# A nanobody against a fibronectin type-III domain

The surface this nanobody covered, on a fibronectin type-III domain-containing protein from Clupeocephala, comprised several strands, a loop joining two of them, and a second loop region nearby.

Target: MPGVPGQPGKFKVSKVADTHIELTWEPAYTKEGIVNYELLYKPVKFGSLEKLTFGPRSSYTVEGLKANTEYSFSLAAISNKGIGAFTNELVQRTLQASMSQFDCVHLLYLQ

Starting nanobody: QVQLQESGGGLVQAGGSLRLSCAASERSFSRAYFGWFRQAPGREREFLAQISLTGGRTYYAESVKDRTTISRDNAKNTVYLEMNNLNADDTGIYFCAALIAGDASSPKGEEYWGQGTQVTVSS

Computed backbone of the complex, before any changes:
Amino acid sequence: MPGVPGQPGKFKVSKVADTHIELTWEPAYTKEGIVNYELLYKPVKFGSLEKLTFGPRSSYTVEGLKANTEYSFSLAAISNKGIGAFTNELVQRTLQASMSQFDCVHLLYLQ
Amino acid sequence: QVQLQESGGGLVQAGGSLRLSCAASERSFSRAYFGWFRQAPGREREFLAQISLTGGRTYYAESVKDRTTISRDNAKNTVYLEMNNLNADDTGIYFCAALIAGDASSPKGEEYWGQGTQVTVSS
Repeated sequence: MPGVPGQPGKFKVSKVADTHIELTWEPAYTKEGIVNYELLYKPVKFGSLEKLTFGPRSSYTVEGLKANTEYSFSLAAISNKGIGAFTNELVQRTLQASMSQFDCVHLLYLQ
Repeated sequence: QVQLQESGGGLVQAGGSLRLSCAASERSFSRAYFGWFRQAPGREREFLAQISLTGGRTYYAESVKDRTTISRDNAKNTVYLEMNNLNADDTGIYFCAALIAGDASSPKGEEYWGQGTQVTVSS
């Protein structure tokens, strides 16, 4: 029977850094086999929606993120019959950027 | 290409409520994040609320979160904004906005805006 994939399972954050976040999941159920994934992400603040498409895998590291920023992620699997249901939005804040060399020196002298 | 149409504005008495609707083209609704904004004369456009593409997450501006609800009805391709306990500071043009993932070759989503609906709060 042709059909679109189900929602990927256990969609979660596995690693957090200042400018990247690693996501992991379990394959969605499908009789047709998964040919791609579509990952949507944006800052929680309205705007800046991004889309990534990649082949079958169970993890992905999203790079180029802004430090100290809360992001929303949603993932769907794609079969030869179409795109399946997206996961519920997964939210994660990136870490603060490292202190600049100037900020470190400034703080040290102010003590 | 994407059409957003706000409705439900008009004159409302202070202490009253508003319920705005945003009808979206059917093709874009299921893959869109929606937001509501407003703009008073001489002021910058202000974020009010947003709702995720599944409806599972909602976000509100702190100034209005205790009296505001955003919702979506996928069967009607419509997003709603409810706001209670209105006052004169709520007067302005209310805009619906959408973020929609592009087609296969585009990594960037696109932003769409409605024309806005006027809400006027009388004392």

CDR3 lay along target residues L49 to K51, CDR2 reached across to F86 and E89, and framework and CDR residues gathered around the target's F46. Numbering is sequential along each chain, not an antibody scheme. All structures and effects here came from computation, not experiment.

## Around the target's F46 loop and its flanking strands

Trial 1 was R31W/G56A/G109A. In CDR1, R31 formed a salt bridge with target E38, close to the like charge of K51. G56 in CDR2 had no steady partner, and G109 in CDR3 made a backbone hydrogen bond with target L49. The predicted change in binding was a large decrease. No reliable pose emerged, so lost charge pairing and crowding at either glycine remained possible causes.

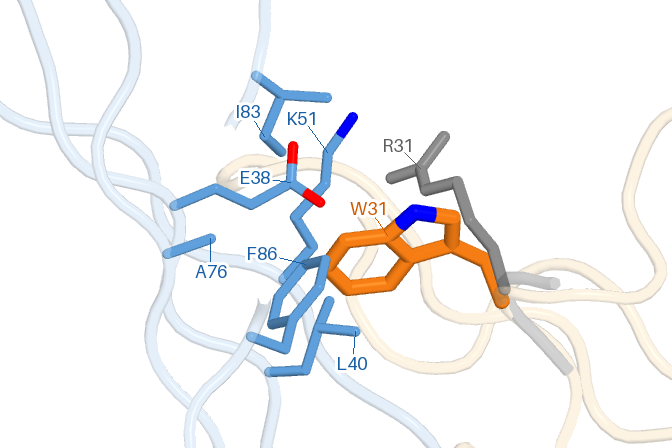
R31W near target E38, K51 and F86, overlaid on the earlier pose, with the old side chain gray, the new one orange and target residues blue. Here and below, any dashes link polar atoms that lie close in one sampled model; the description keeps to bonds found in a majority of the models.

Trial 2, Y33I/L99Y/G102S, changed Y33, which lay against target K42 and L49; L99, which nestled among K42, F46, G47 and L49; and G102, whose backbone bonded to target K51. Predicted binding suffered badly. The model could not place the variant with confidence, perhaps because two side chains sharing one patch had changed shape together.

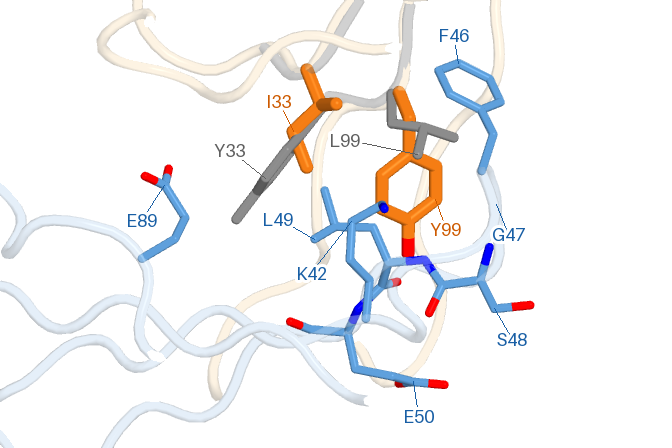
L99Y and Y33I overlaid on the earlier pose, near target K42, F46 and L49.

Trial 3 was G35V/Y59I/P107Q. G35 grazed target F46, Y59 rested on V44, and P107 paired backbones with K51. With these in the sequence, the expected affinity was much lower. The pose was uncertain, and no single substitution could be blamed.

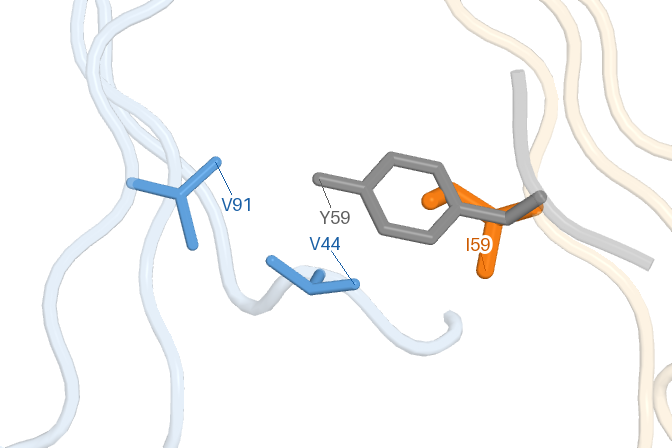
Y59I with target V44 and V91.

## CDR2 and the target surface from F86 to V91

Trial 4, R31K/R57G/Y59W, revisited R31 and Y59 and changed R57, which lay over target E89 and V91 and bonded to the E89 backbone. Next to the starting design, still the best so far, the variant was predicted to bind about equally well. K31 held no steady contact and G57 only brushed E89, while W59 spread across target V44, S72 and E89. The larger ring may have offset the losses. The variant was not kept.

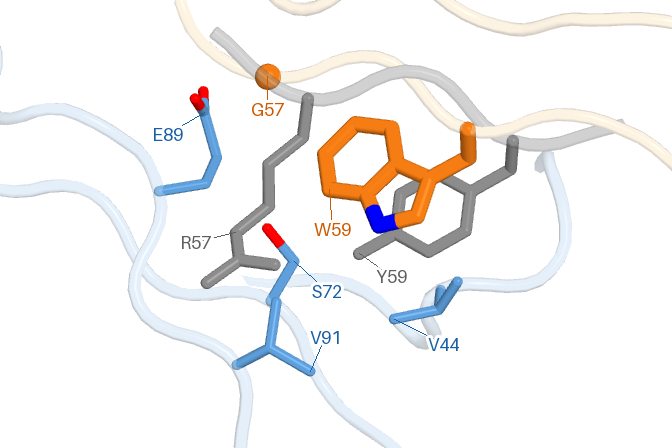
Y59W and R57G with target V44, S72, E89 and V91.

Trial 5 was G56S/D103E/A104E. G56 had no steady partner; in CDR3, the D103 backbone bonded to target K51, which A104 barely reached. The computed change in binding was an increase, and all three were carried forward. S56 sat against target N88 and hydrogen-bonded to E89, including its backbone, as a small hydroxyl side chain readily can. The backbone bond to K51 passed from position 103 to E104. The serine offered a plausible explanation, but was not tested alone.

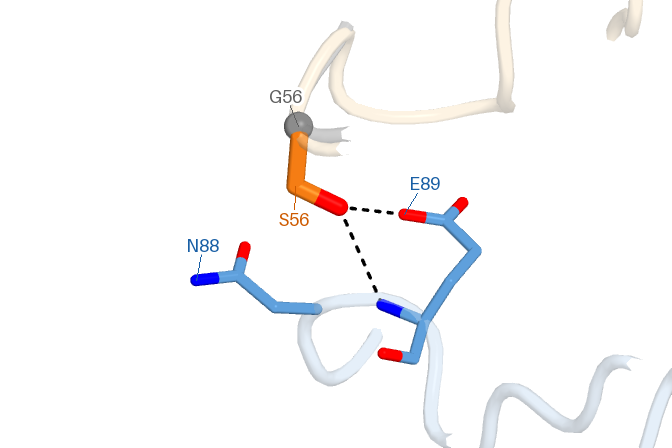
G56S with target N88 and E89.

Trial 6 was L53R. The leucine leaned on target F86, and its backbone bonded to E89. Binding suffered greatly in the prediction, and no dependable pose was found. A long, charged side chain probably suited this hydrophobic contact poorly.

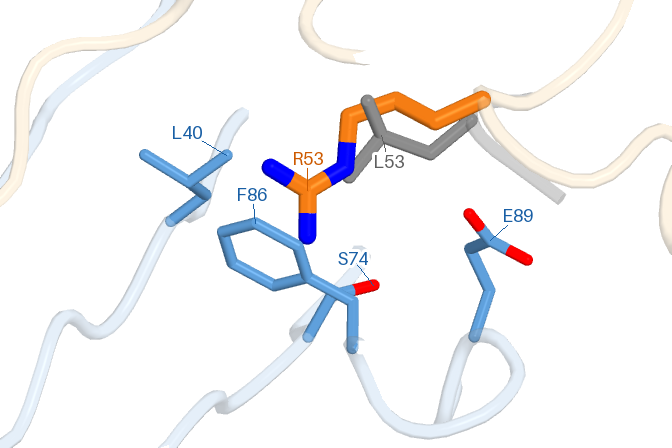
L53R overlaid on the earlier pose, near target L40, S74, F86 and E89.

Trial 7 made L53F at that same contact with target F86. Once it was in the sequence, predicted affinity was far lower. The ring touched target L40, S74 and F86, and binder Q50 gained a bond to the F46 backbone, but the bond from position 53 to E89 disappeared. Given the arginine result too, the site seemed to need leucine's size and shape as well as its hydrophobicity.

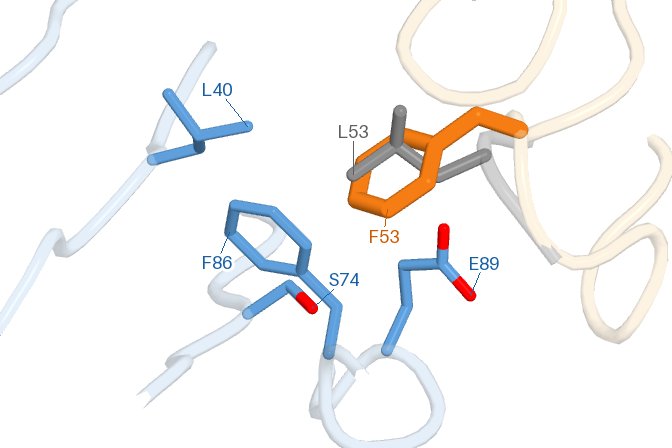
L53F with target L40, S74, F86 and E89.

Trial 8, R31I/S52T/L53R, altered the salt bridge to target E38, the hydrogen bond and packing of binder S52 against E89, and the leucine on F86. Beside the best design so far, this variant was predicted to bind far worse, and its placement was unreliable. L53R had done as much alone, so little could be learned about the other two.

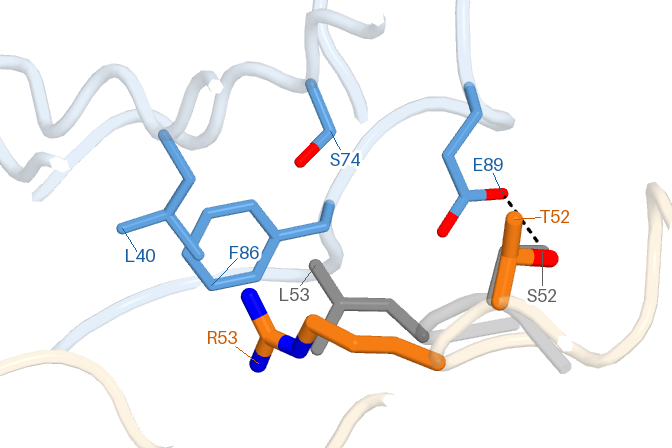
L53R and S52T with target L40, S74, F86 and E89.

## Across the centre of the interface

Trial 9 was G35Y/Q50V/S52H. Binder G35 skimmed target F46, and S52 bonded to E89. Q50 touched F46 and hydrogen-bonded to target K42 and the V44 backbone. The modelled change in binding was a steep decrease, with no trustworthy pose. Valine cannot make glutamine's side-chain hydrogen bonds, and the two new rings may not have fitted.

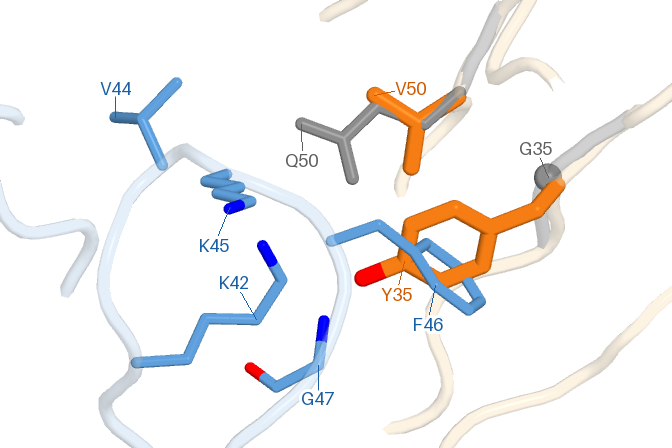
Q50V and G35Y overlaid on the earlier pose, near target K42, V44 and F46.

Trial 10, L99W, changed only the leucine lodged among target K42, F46, G47 and L49. Predicted binding suffered heavily, and the complex could not be modelled with confidence. The likely reason was a close fit that tryptophan could not reproduce.

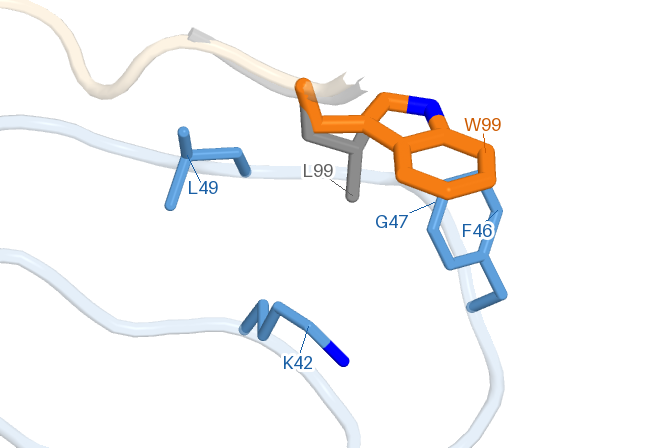
L99W overlaid on the earlier pose, near target K42, F46, G47 and L49.

Trial 11 was R31Y/S56G/A101L. R31 paired with target E38, S56 engaged N88 and E89, and A101 in CDR3 touched L40. With these substitutions, affinity was expected to be much lower. No convincing pose remained. Glycine at 56 had supported a pose in the starting design, which cast some suspicion on the two bulky newcomers.

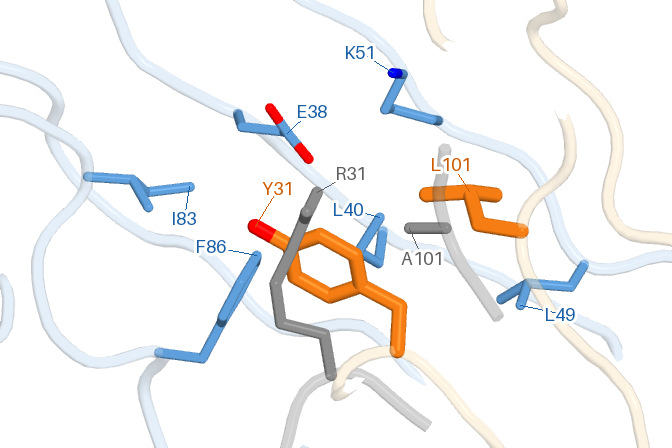
A101L and R31Y with target E38, L40, K51 and F86.

Trial 12, R31K/L99I/P107N, changed the partner of target E38, the leucine beside F46, and the proline whose backbone paired with K51. Against the best design so far, the variant was predicted to bind much more weakly, with no secure placement. R31K had been tolerated in trial 4, albeit in other company. Position 99 may have needed leucine's particular branching, but P107N could also have been responsible.

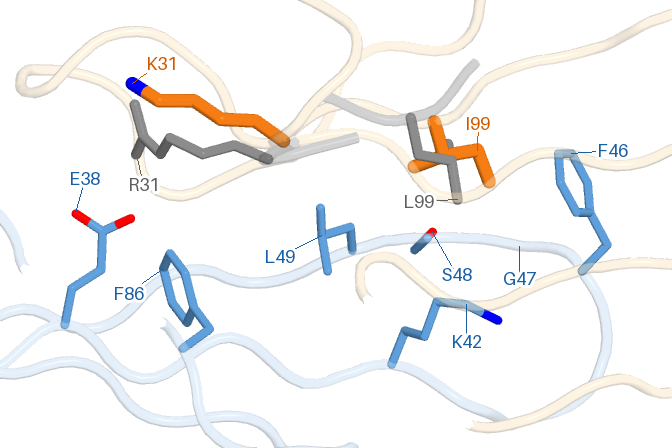
L99I and R31K with target E38, K42, F46 and L49.

## CDR3 and its neighbours, from the target's F46 to T53

Trial 13 was P107S, at the backbone pairing with target K51. The predicted change in binding was an increase, and the serine was carried forward. S107 kept that pairing. Binder A101 shifted from target L40 to K51, L53 picked up L40, and Y59 came against E89, while K108 lost its packing on target E50. Removing the proline ring may have let the loop settle more comfortably, though the P107Q and P107N variants gave no sign that any replacement would do.

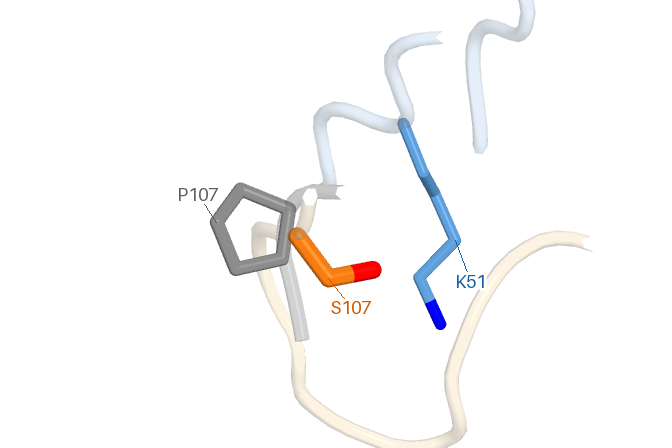
P107S with target K51.

Trial 14, A97I, enlarged a CDR3 side chain that touched target F46. Computed binding suffered. I97 still touched F46, binder F47 came against it, and Q50 gained a bond to its backbone. These added contacts did not explain the loss, although crowding around the ring was possible.

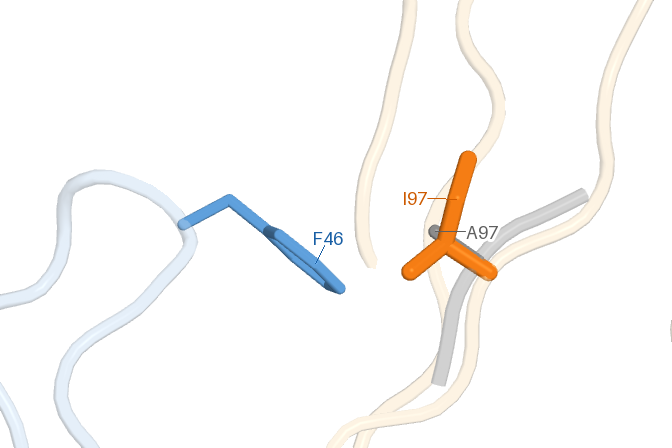
A97I with target F46.

Trial 15 was G109Y, at the glycine that paired backbones with target L49. With tyrosine there, predicted affinity was much lower. The ring lay against target S48 and L49, but the pairing was gone. Binder Q50 gained a bond to the F46 backbone, while R57 lost its bond to target E89, Y59 its packing on E89, and L99 its packing on K42. A side chain here probably obstructed the close approach of the backbones, consistent with the G109A variant.

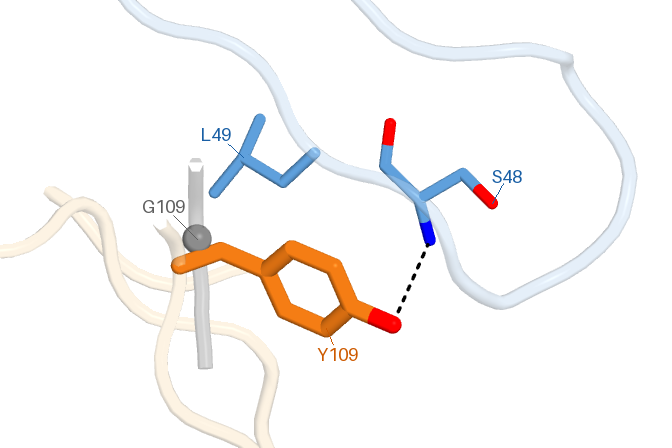
G109Y with target S48 and L49.

Trial 16 was R31N/L53F/S106G. R31 now touched target F86 as well as pairing with E38, L53 rested on L40 and F86, and S106 skirted target K51, L52 and T53. Compared with the best design so far, the variant was predicted to bind far worse. N31 had no steady partner, F53 again met target L40, S74 and F86, and G106 paired backbones with K51. Binder T54 traded target N88 for E89, and S56 gained a bond to E89, from which Y59 withdrew. Judging by trial 7, L53F could have accounted for the loss.

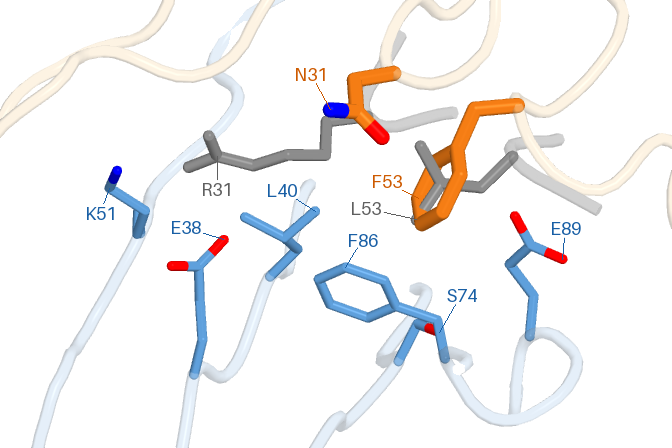
L53F and R31N with target E38, L40, S74 and F86.

Trial 17, R57I/A97S/L99F, changed the arginine over target E89 and V91 and two residues bordering F46. The computed change in binding was a large decrease, and the pose was unresolved. This fitted a preference for leucine at 99 without isolating it.

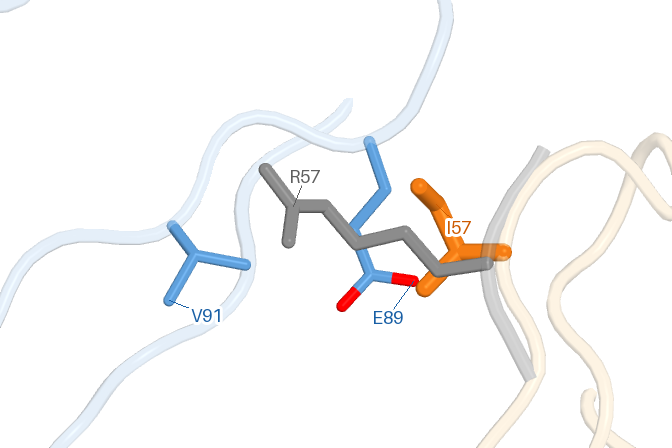
R57I overlaid on the earlier pose, near target E89 and V91.

Trial 18, I100V/S106K/E111L, changed three CDR3 residues that made only glancing contact: I100 with target L49, S106 with K51 to T53, and E111 with G47. Predicted binding improved, and all three were carried forward. V100 stayed marginal, but K106 lay against target L52 and L111 against F46. Binder L99 gained target S48, while S52 lost its bond to E89. Replacing a charge with leucine beside an aromatic ring, and laying lysine's long stem on a leucine, could both have helped.

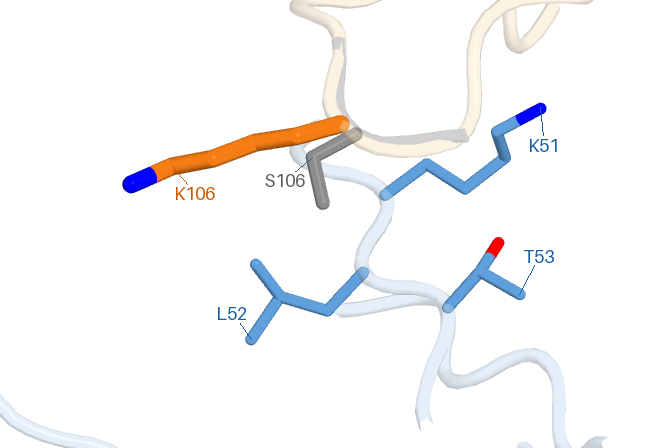
S106K with target K51, L52 and T53.

Trial 19, K106L, replaced the lysine resting on target L52. Once leucine was in the sequence, the expected affinity was lower. L106 still touched L52, and binder S52 regained its bond to target E89, while Y59 lost its packing there. Hydrophobic contact alone seemed insufficient; lysine's reach or charge may have mattered, though the contacts did not show how.

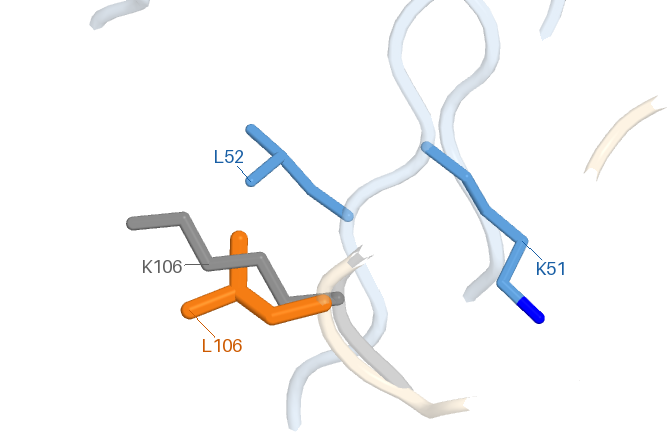
K106L with target K51 and L52.

## The interface as a whole

The best design overall came from trial 18 and carried G56S/I100V/D103E/A104E/S106K/P107S/E111L. It had a confidently modelled interface and was predicted to bind far better than the start.

Final nanobody: QVQLQESGGGLVQAGGSLRLSCAASERSFSRAYFGWFRQAPGREREFLAQISLTGSRTYYAESVKDRTTISRDNAKNTVYLEMNNLNADDTGIYFCAALVAGEESKSKGELYWGQGTQVTVSS

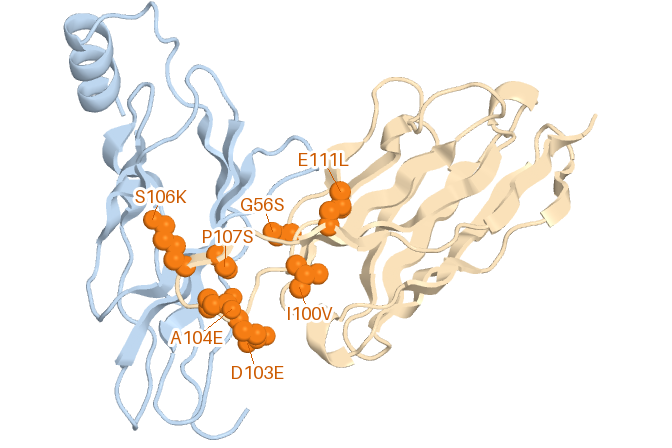
The final complex, with the target pale blue, the binder pale orange and side chains that differ from the start as orange spheres.

The predictions favored a close-fitting surround for target F46, built from binder F37, A97, L99 and L111, with Q50 supplying hydrogen bonds to target K42 and the V44 backbone. Along target L49 to T53, they favored CDR3 backbone bonding, with glycine at 109 and serine over proline at 107. Lysine was preferred to leucine at 106, and K108 kept a salt bridge to target E50.

On the CDR2 side, the favored arrangement placed leucine at 53 against target L40 and F86, and polar groups from T54, S56, R57 and Y59 against N88 and E89. The salt bridge from binder R31 to target E38 persisted, but appeared dispensable in one combination.

The clearest things to avoid were bulkier side chains at binder positions 53, 97, 99 and 109, and positive charge at 53. Against this target, the predictions favored preserving the snug core and backbone pairing while adding contacts around their edges.